# Designing a minibinder against a molybdopterin synthase sulfur carrier subunit

A phenylalanine on a strand lies at the heart of this site on the molybdopterin synthase sulfur carrier subunit of Alteromonas, with hydrophobic, polar and charged residues around it. An 89-residue minibinder faces it with two helices. All structures here are computer models, and the outcomes drawn from them are predictions, not measurements.

Target: MMKVKLFAQIREVTGTESLEMAVPDDATIEGVRQALMAKGPQWQQALSANVLCACNQTLCDGTMVVSEQDEVAFFPPVTGG

Starting design: GMSKEEKKANQLESFLYYVLESGDASFLQKLIENDKFFESVKKSGAKEKVLKVLEDLDKLEKNLKSGGVSDENAKEKVKLYKELKEKLQ

Here is the predicted structure of the unmutated complex.
């Protein structure tokens, strides 16, 4: 199982700070985001656009490949001021 | 529109807020040792934005201690935040 952590308004909207999940068939950050969005409308609202990600505490993008022991974090961008 | 440099600067600022909100001491140590992070800050012109995030350290330290974080973990995080701030100068 991989671990997912959610921050700020993503955590607040989904009511979820962290969860464990199987690596999706599309084994990338984008695949993880899509799998989480499928959980329901709050998840789709929180993750549909304009989110940043980190994999194993390193800033990354949606093309980053993920595996069973990875920790993926989603967090919103800070608007410029 | 924002330039590529401005977008990167905002991403680095957002990433640091994420580190401060959730990171433990080992995460902060890893960041301090990550030369690519400091290169990105320099290239994007994000120094002032990133330092501003760290200026709230005293407030964050008080919140961490009152929020049930262990004394030792909070002290180590504050030490590492100061080291990070110095490297960004």
């Amino acid at each position: 199982m991989m671990k997912v952590k959610l921050f700020a308004q993503i955590r607040e909207v989904t009511g979820t700070e962290s969860l464990e999940m199987a690596v999706p068939d599309d084994a990338t950050i984008e695949g993880v985001r899509q799998a989480l969005m499928a959980k329901g409308p709050q998840w789709q609202q929180a993750l549909s656009a304009n989110v940043l990600c980190a994999c194993n505490q390193t800033l990354c993008d949606g093309t980053m490949v993920v595996s069973e022991q990875d920790e993926v974090a989603f967090f919103p961008p800070v608007t410029g001021g | 529109g924002m330039s590529k440099e401005e977008k990167k600067a905002n991403q680095l600022e957002s990433f640091l807020y994420y580190v401060l909100e959730s990171g433990d001491a080992s995460f902060l140590q890893k960041l301090i040792e990550n030369d690519k992070f400091f290169e990105s800050v320099k290239k994007s012109g994000a120094k002032e934005k990133v330092l501003k995030v760290l200026e709230d350290l005293d407030k964050l330290e008080k919140n961490l201690k009152s929020g049930g974080v262990s004394d030792e973990n909070a002290k180590e995080k504050v030490k590492l935040y100061k080291e990070l701030k110095e490297k960004l100068q």

Each trial makes substitutions in the binder and is compared with the working design, the best so far.

## Gln11Phe + Ser14Ile + Tyr17Asp + Lys62Glu

Gln11 rests on target Leu52, Tyr17 on target Val78, and Ser14 on target Phe75 and Pro77, also hydrogen-bonding to the Val78 backbone. Lys62 has no steady contact. What follows from replacing all four?

Binding is predicted to weaken greatly, and no reliable pose emerges. Isoleucine cannot make serine's side-chain hydrogen bonds, but the cause could lie elsewhere.

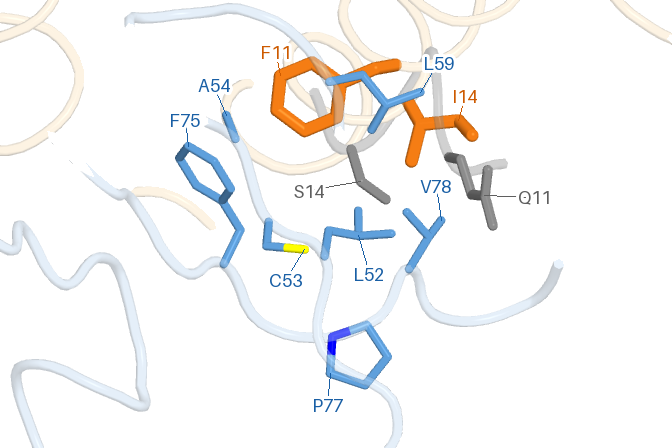
Ser14Ile and Gln11Phe, with old side chains gray and new ones orange, beside target Leu52, Phe75, Pro77 and Val78 in blue. Only one of the repeated predictions is pictured each time, with dashes for its possible hydrogen bonds; the description keeps to bonds found in a majority of the models.

## Phe15Leu

Phe15 lies against target Gln57, Thr58, Leu59 and Phe75. How does leucine compare?

It is predicted to be very harmful, leaving the pose uncertain. In this design, the smaller side chain may fill the space too poorly.

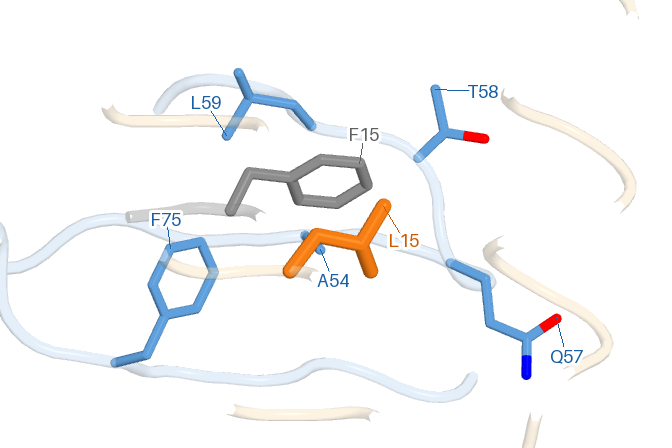
Phe15Leu, overlaid on the earlier pose, with target Gln57, Leu59 and Phe75.

## Asn10Leu + Gln11Ser + Leu12Met

Gln11 contacts target Leu52, while Asn10 and Leu12 only graze target Val78 and Leu59. What happens when these neighbors change?

By the model, the variant is far less likely to bind and has no dependable placement. Serine may be too short to reach Leu52, though its effect is not isolated.

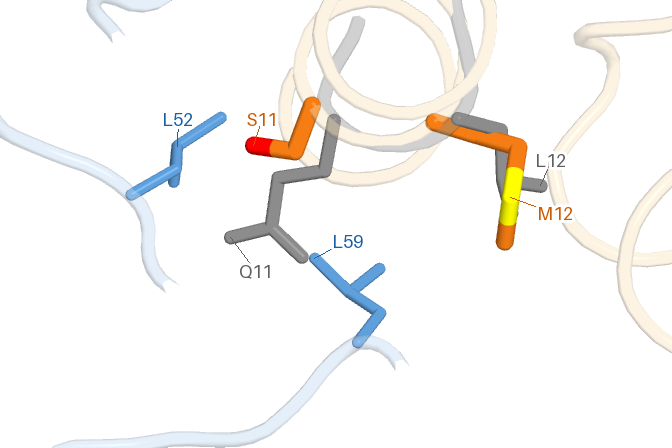
Gln11Ser and Leu12Met, overlaid on the earlier pose, with target Leu52 and Leu59.

## Lys8Ile + Tyr17Leu + Lys30Arg

Lys8 brushes target Leu59, Tyr17 covers target Val78, and Lys30 hydrogen-bonds to the backbone of target Asn56. How does this trio fare?

It is predicted to weaken binding sharply. With no trustworthy pose, contacts cannot explain why.

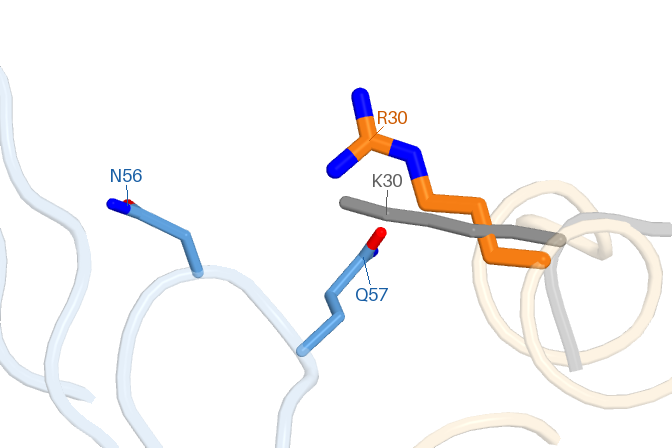
Lys30Arg, overlaid on the earlier pose, with target Asn56 and Gln57.

## Lys8Arg + Glu13Asp + Tyr18Val + Phe27Asn

Tyr18 spans target Phe7, Ala54, Ala73 and Phe75. Phe27 meets target Gln57, Glu13 meets target Val78, and Lys8 skims target Leu59. What does the model make of this set?

It predicts much weaker binding and no settled pose. Removing two rings together may sacrifice too much packing.

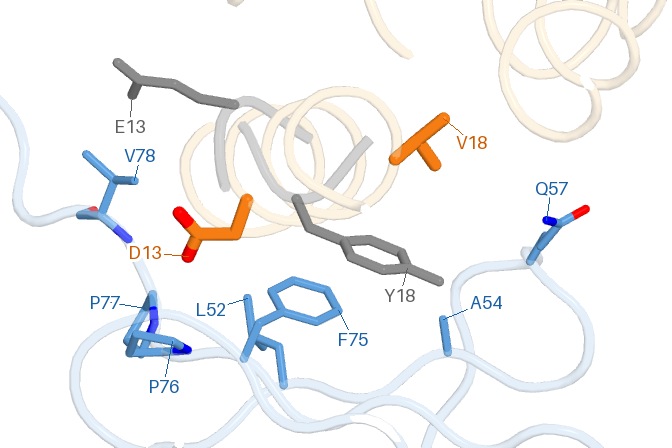
Tyr18Val and Glu13Asp, overlaid on the earlier pose, with target Ala54, Phe75 and Val78.

## Gln11Val + Leu12Ile + Ser14Trp + Phe15Val

Gln11 touches target Leu52 and Leu12 grazes target Leu59, while Ser14 and Phe15 flank target Phe75. What does reshaping this stretch do?

The change is predicted to be very harmful, and the pose is unresolved. Tryptophan may crowd the site, and three beta-branched residues could destabilize the helix.

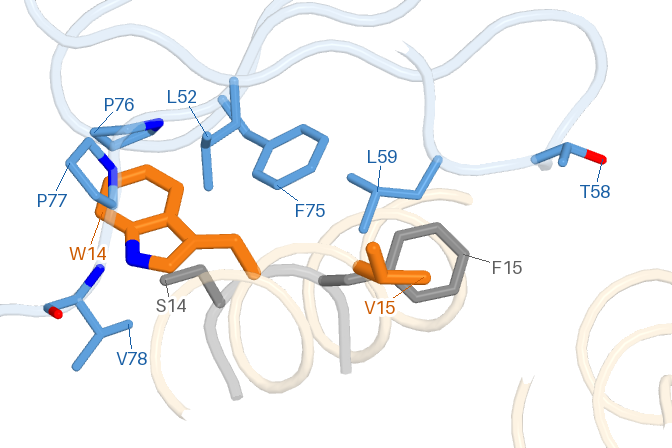
Ser14Trp and Phe15Val, overlaid on the earlier pose, with target Leu59, Phe75 and Pro77.

## Gln11Phe + Phe15Glu + Tyr17Gly + Phe27Tyr

In order, the old residues touch target Leu52, the patch around Leu59 and Phe75, Val78, and Gln57. Is binding more or less likely?

Far less, by the model, which finds no convincing pose. Glutamate brings charge to a hydrophobic patch and glycine loosens helices; either could mask the other substitutions' effects.

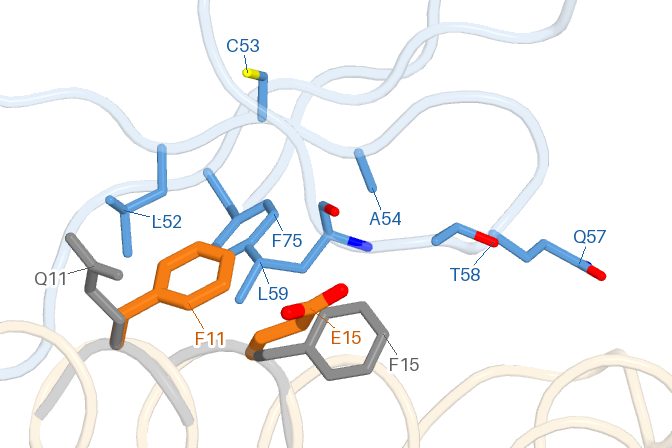
Phe15Glu and Gln11Phe, overlaid on the earlier pose, with target Leu52, Leu59 and Phe75.

## Glu13Ile + Phe27Leu + Lys30Ser + Lys49Asn

Glu13 contacts target Val78, Phe27 and Lys30 meet the target's Asn56–Gln57 loop, and Lys49 has no regular partner. Which way does binding move?

It is predicted to weaken, with the placement uncertain. Shorter side chains at 27 and 30 may fall short of the loop.

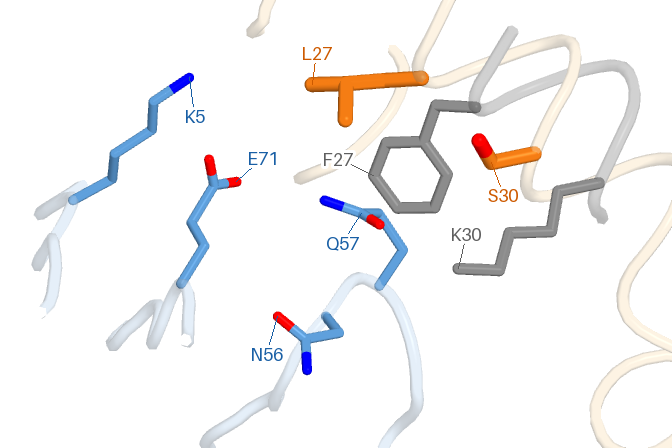
Phe27Leu and Lys30Ser with target Lys5, Asn56, Gln57 and Glu71.

## Ser14Tyr

Ser14 sits against target Phe75 and Pro77 and bonds to the Val78 backbone. How does a ring do here?

Tyrosine is predicted to weaken binding severely, and no firm pose remains. Together with the isoleucine and tryptophan variants, this suggests room for only a small residue.

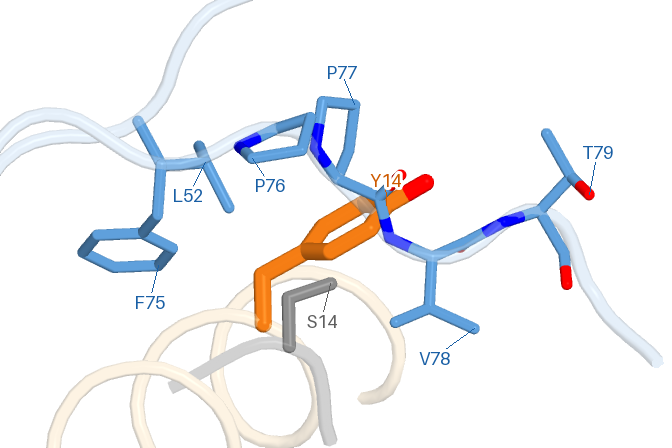
Ser14Tyr, overlaid on the earlier pose, with target Phe75, Pro77 and Val78.

## Phe15Met + Tyr18Ile + Ser22Met + Phe27Thr

Phe15 and Tyr18 share target Phe75, Ser22 touches target Phe7, and Phe27 touches target Gln57. What comes of exchanging them?

The variant is much less likely to bind, by the model, and lacks a credible pose. Losing three rings at once is a plausible cause.

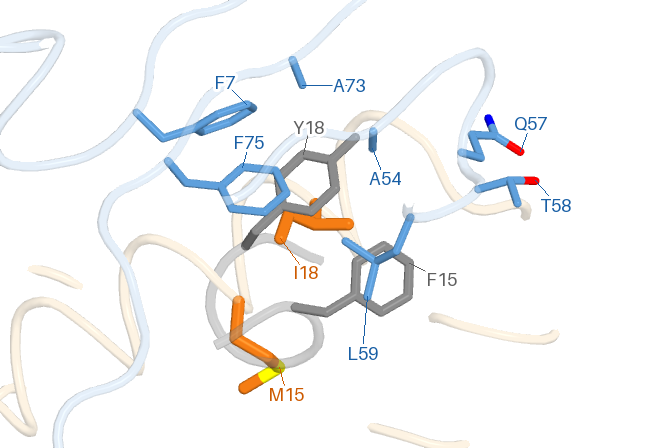
Tyr18Ile and Phe15Met with target Phe7, Ala54, Leu59 and Phe75.

## Phe15Ile + Phe27Met + Lys30Met

All three old residues contact the target's Asn56–Leu59 loop, and Phe15 also reaches target Phe75. How do aliphatic replacements compare?

They are predicted to be very harmful, yielding no reliable pose. Methionine cannot supply Lys30's hydrogen bond, though the lost rings may also matter.

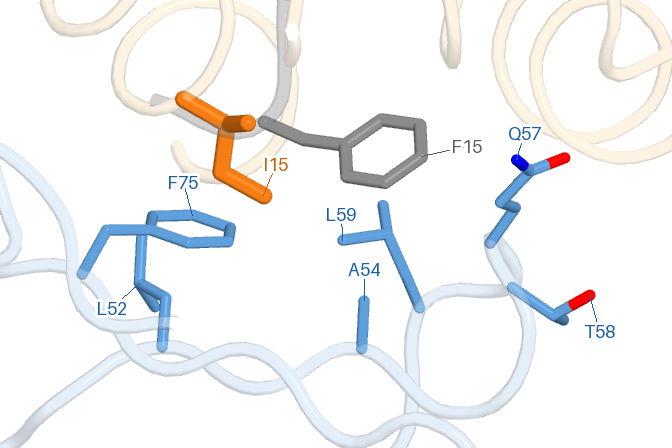
Phe15Ile with target Gln57, Leu59 and Phe75.

## Phe27Arg

Phe27, on the second helix, touches only target Gln57. What does a positive charge do there?

It is predicted to be harmless but no help, so it is not kept. The pose shifts, and Arg27 forms a salt bridge with target Glu71 while approaching the like-charged target Lys5. Binder Glu21 loses its salt bridge to target Arg11. These effects may cancel.

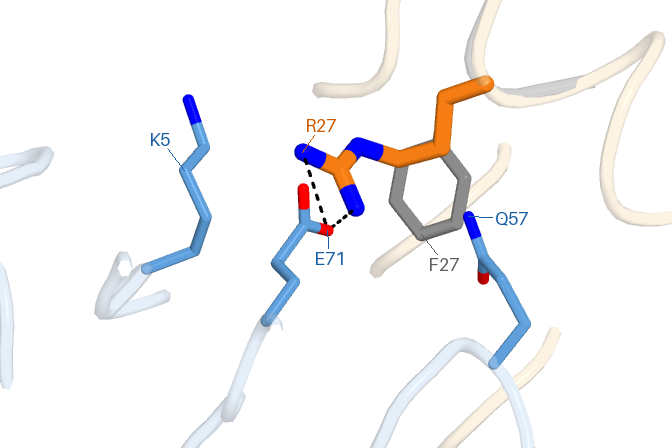
Phe27Arg, with the old binder overlaid on the new pose, near target Lys5, Gln57 and Glu71.

## Phe27Tyr

Starting again from Phe27 against target Gln57, what does adding a hydroxyl do?

It is predicted to strengthen binding greatly, and this becomes the working design. In a shifted pose, Tyr27 packs against target Lys5, Phe7, Gln57 and Glu71. Binder Leu12 gains target Leu59 and Phe15 gains Ala54, while Tyr18 trades Ala54 and Ala73 for Ala8. A neutral ring with a polar tip probably suits this mixed surface, although no hydrogen bond from it is evident.

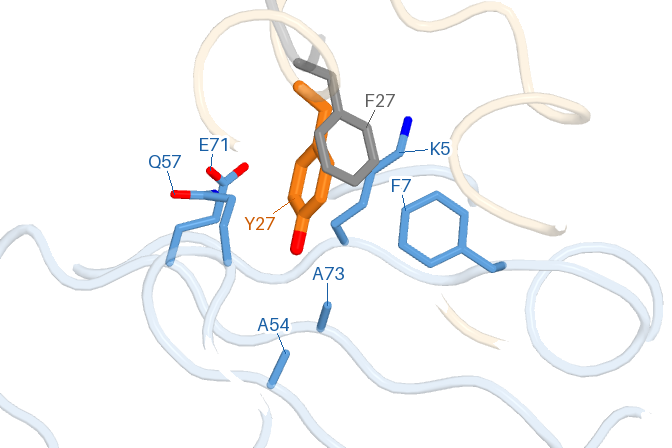
Phe27Tyr, with the old binder overlaid on the new pose, near target Lys5, Phe7, Gln57 and Glu71.

## Tyr18Asn + Ser22Ala + Ser26Asp + Asp35Lys

Tyr18 now touches target Phe7, Ala8, Phe75, Pro76 and Val78, and Ser22 touches Phe7. Ser26 and Asp35 have no steady contacts. How does this combination fare?

It is predicted to be helpful, and all four substitutions carry forward. Asn18 retains only Phe75, and Ala22 keeps Phe7. Binder Val19 gains target Phe75 and Tyr27 gains Ala73, but Ser14 loses its packing and hydrogen bond. A smaller residue at 18 may let its neighbors settle closer, though no substitution can be credited alone.

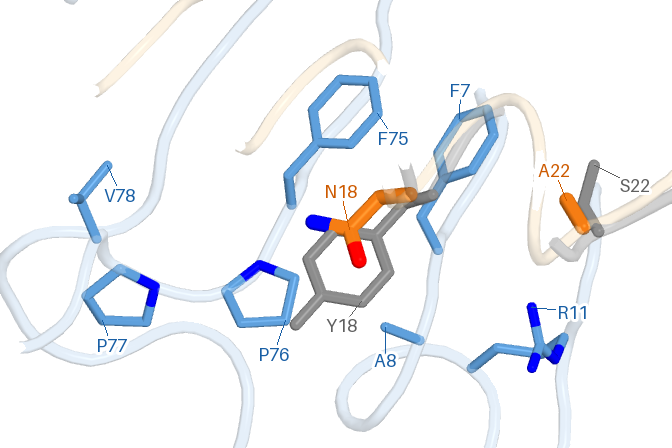
Tyr18Asn and Ser22Ala with target Phe7, Ala8, Phe75 and Pro76.

## Ser44Tyr

Ser44, on the third helix, makes no lasting target contact. What does tyrosine change?

Predicted binding stays about the same, and the working design stands. Tyr44 is also out of contact. Ser14 regains its hydrogen bond while Val19 and Tyr27 give up their latest contacts, with no apparent net benefit.

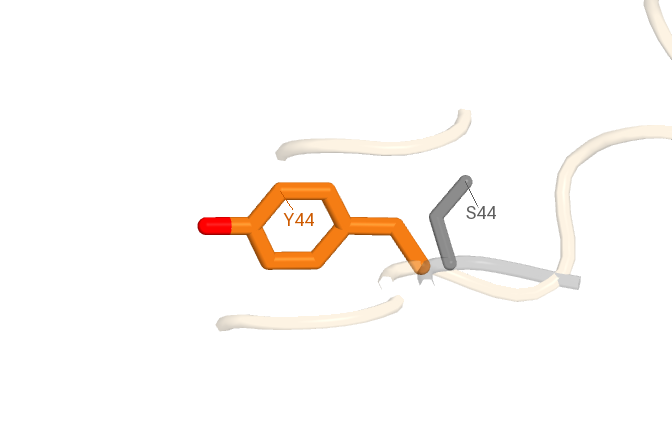
Ser44Tyr, with no target residue near enough to draw.

## Phe15Leu + Asn73Asp + Leu80His

Phe15 packs against target Gln57, Leu59 and Phe75; binder Asn73 and Leu80 have no steady contacts. What results from changing them together?

Binding is predicted to weaken greatly. Leu15 keeps Leu59 and Phe75 but loses Gln57, and binder Asp24 and Lys36 part from target Lys5 and Thr58. Lost packing may contribute, or histidine at 80 may disturb the binder's fold.

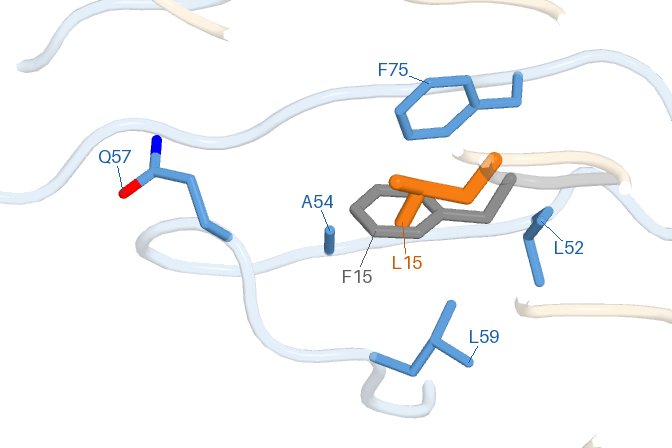
Phe15Leu with target Ala54, Gln57, Leu59 and Phe75.

## Glu5Ala + Asn18Tyr + Tyr27Phe

Binder Glu5 has no regular partner, Asn18 touches target Phe75, and Tyr27 meets target Lys5, Phe7, Gln57, Glu71 and Ala73. What happens when the original rings return alongside Ala5?

The variant is less likely to bind, by the model. Tyr18 recovers its broad contacts and Phe27 keeps tyrosine's partners, but Glu21 loses its salt bridge to target Arg11. That loss or the missing hydroxyl may matter; broader contact evidently need not help.

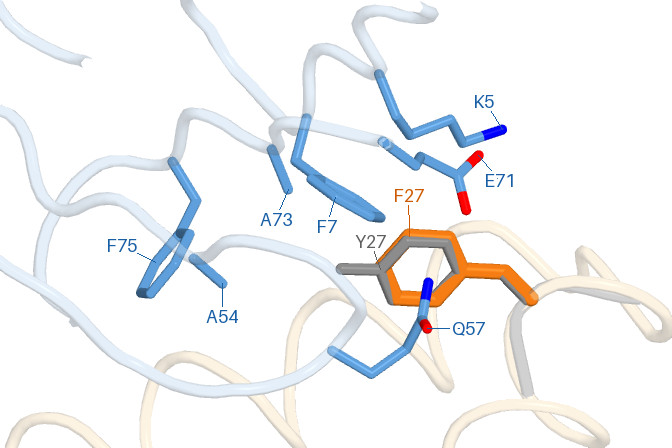
Tyr27Phe with target Lys5, Phe7, Gln57, Glu71 and Ala73.

## Phe15Leu + Leu20Ile + Ser44Tyr

Phe15 contacts target Gln57, Leu59 and Phe75, while Leu20 and Ser44 have no steady target partners. How does this grouping do?

It is predicted to strengthen binding and becomes the working design. Leu15 packs against target Ala54 and Phe75, binder Gln11 picks up Leu59, and Ser14 returns to Phe75 and Pro77. Ile20 and Tyr44 stay out of contact. Since leucine at 15 fares badly in two earlier trials, its fit probably depends on its surroundings. The contacts do not reveal which substitution is responsible.

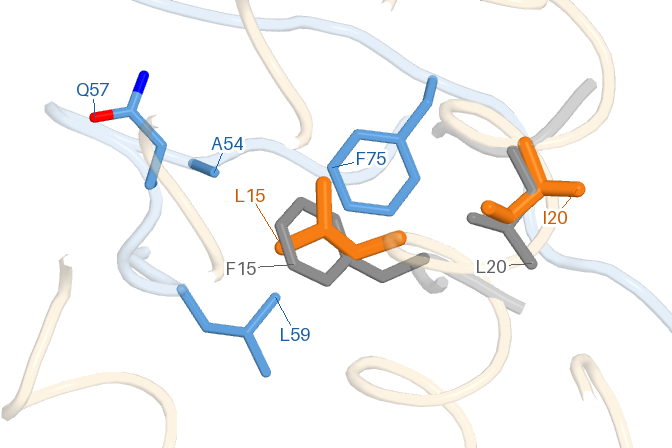
Phe15Leu and Leu20Ile with target Ala54, Gln57, Leu59 and Phe75.

## What this target wants

The best design carries Phe15Leu + Tyr18Asn + Leu20Ile + Ser22Ala + Ser26Asp + Phe27Tyr + Asp35Lys + Ser44Tyr. By the model, it is far more likely to bind than the starting design, and its interface is confidently placed.

Best design: GMSKEEKKANQLESLLYNVIEAGDADYLQKLIENKKFFESVKKYGAKEKVLKVLEDLDKLEKNLKSGGVSDENAKEKVKLYKELKEKLQ

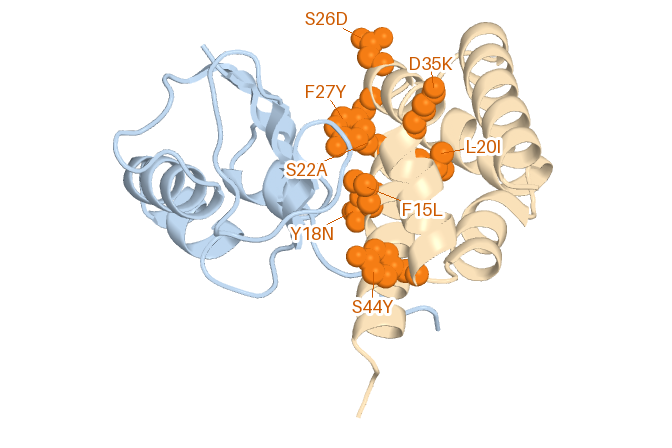
The whole complex, target pale blue and binder pale orange, with side chains that differ from the start as orange spheres.

The predictions most clearly favor tyrosine at binder position 27, spanning target Lys5, Phe7, Gln57, Glu71 and Ala73. Around target Phe75, they favor a small serine at 14 that bonds to the Val78 backbone, and a hydrophobic residue at 15: phenylalanine, or leucine in suitable surroundings. Position 18 needs no ring, and asparagine there hydrogen-bonds to the target's Pro76 backbone in the best model.

Other contacts in that model are not tested singly. Binder Val19 and Ala22 cover target Phe7; Gln11, Leu12 and Tyr17 meet the target's Leu52, Leu59 and Val78; and Asn34 hydrogen-bonds to its Asn56–Thr58 loop. At the rim, binder Glu21, Asp24 and Lys30 form salt bridges with target Arg11, Lys5 and Glu71 respectively, although Lys30 also lies near the like-charged target Lys3.

The predictions argue against bulk at 14 and, less directly, against charge at 15 or removing several interface rings at once. Arginine at 27 brings no predicted gain, probably because the target presents both charges there.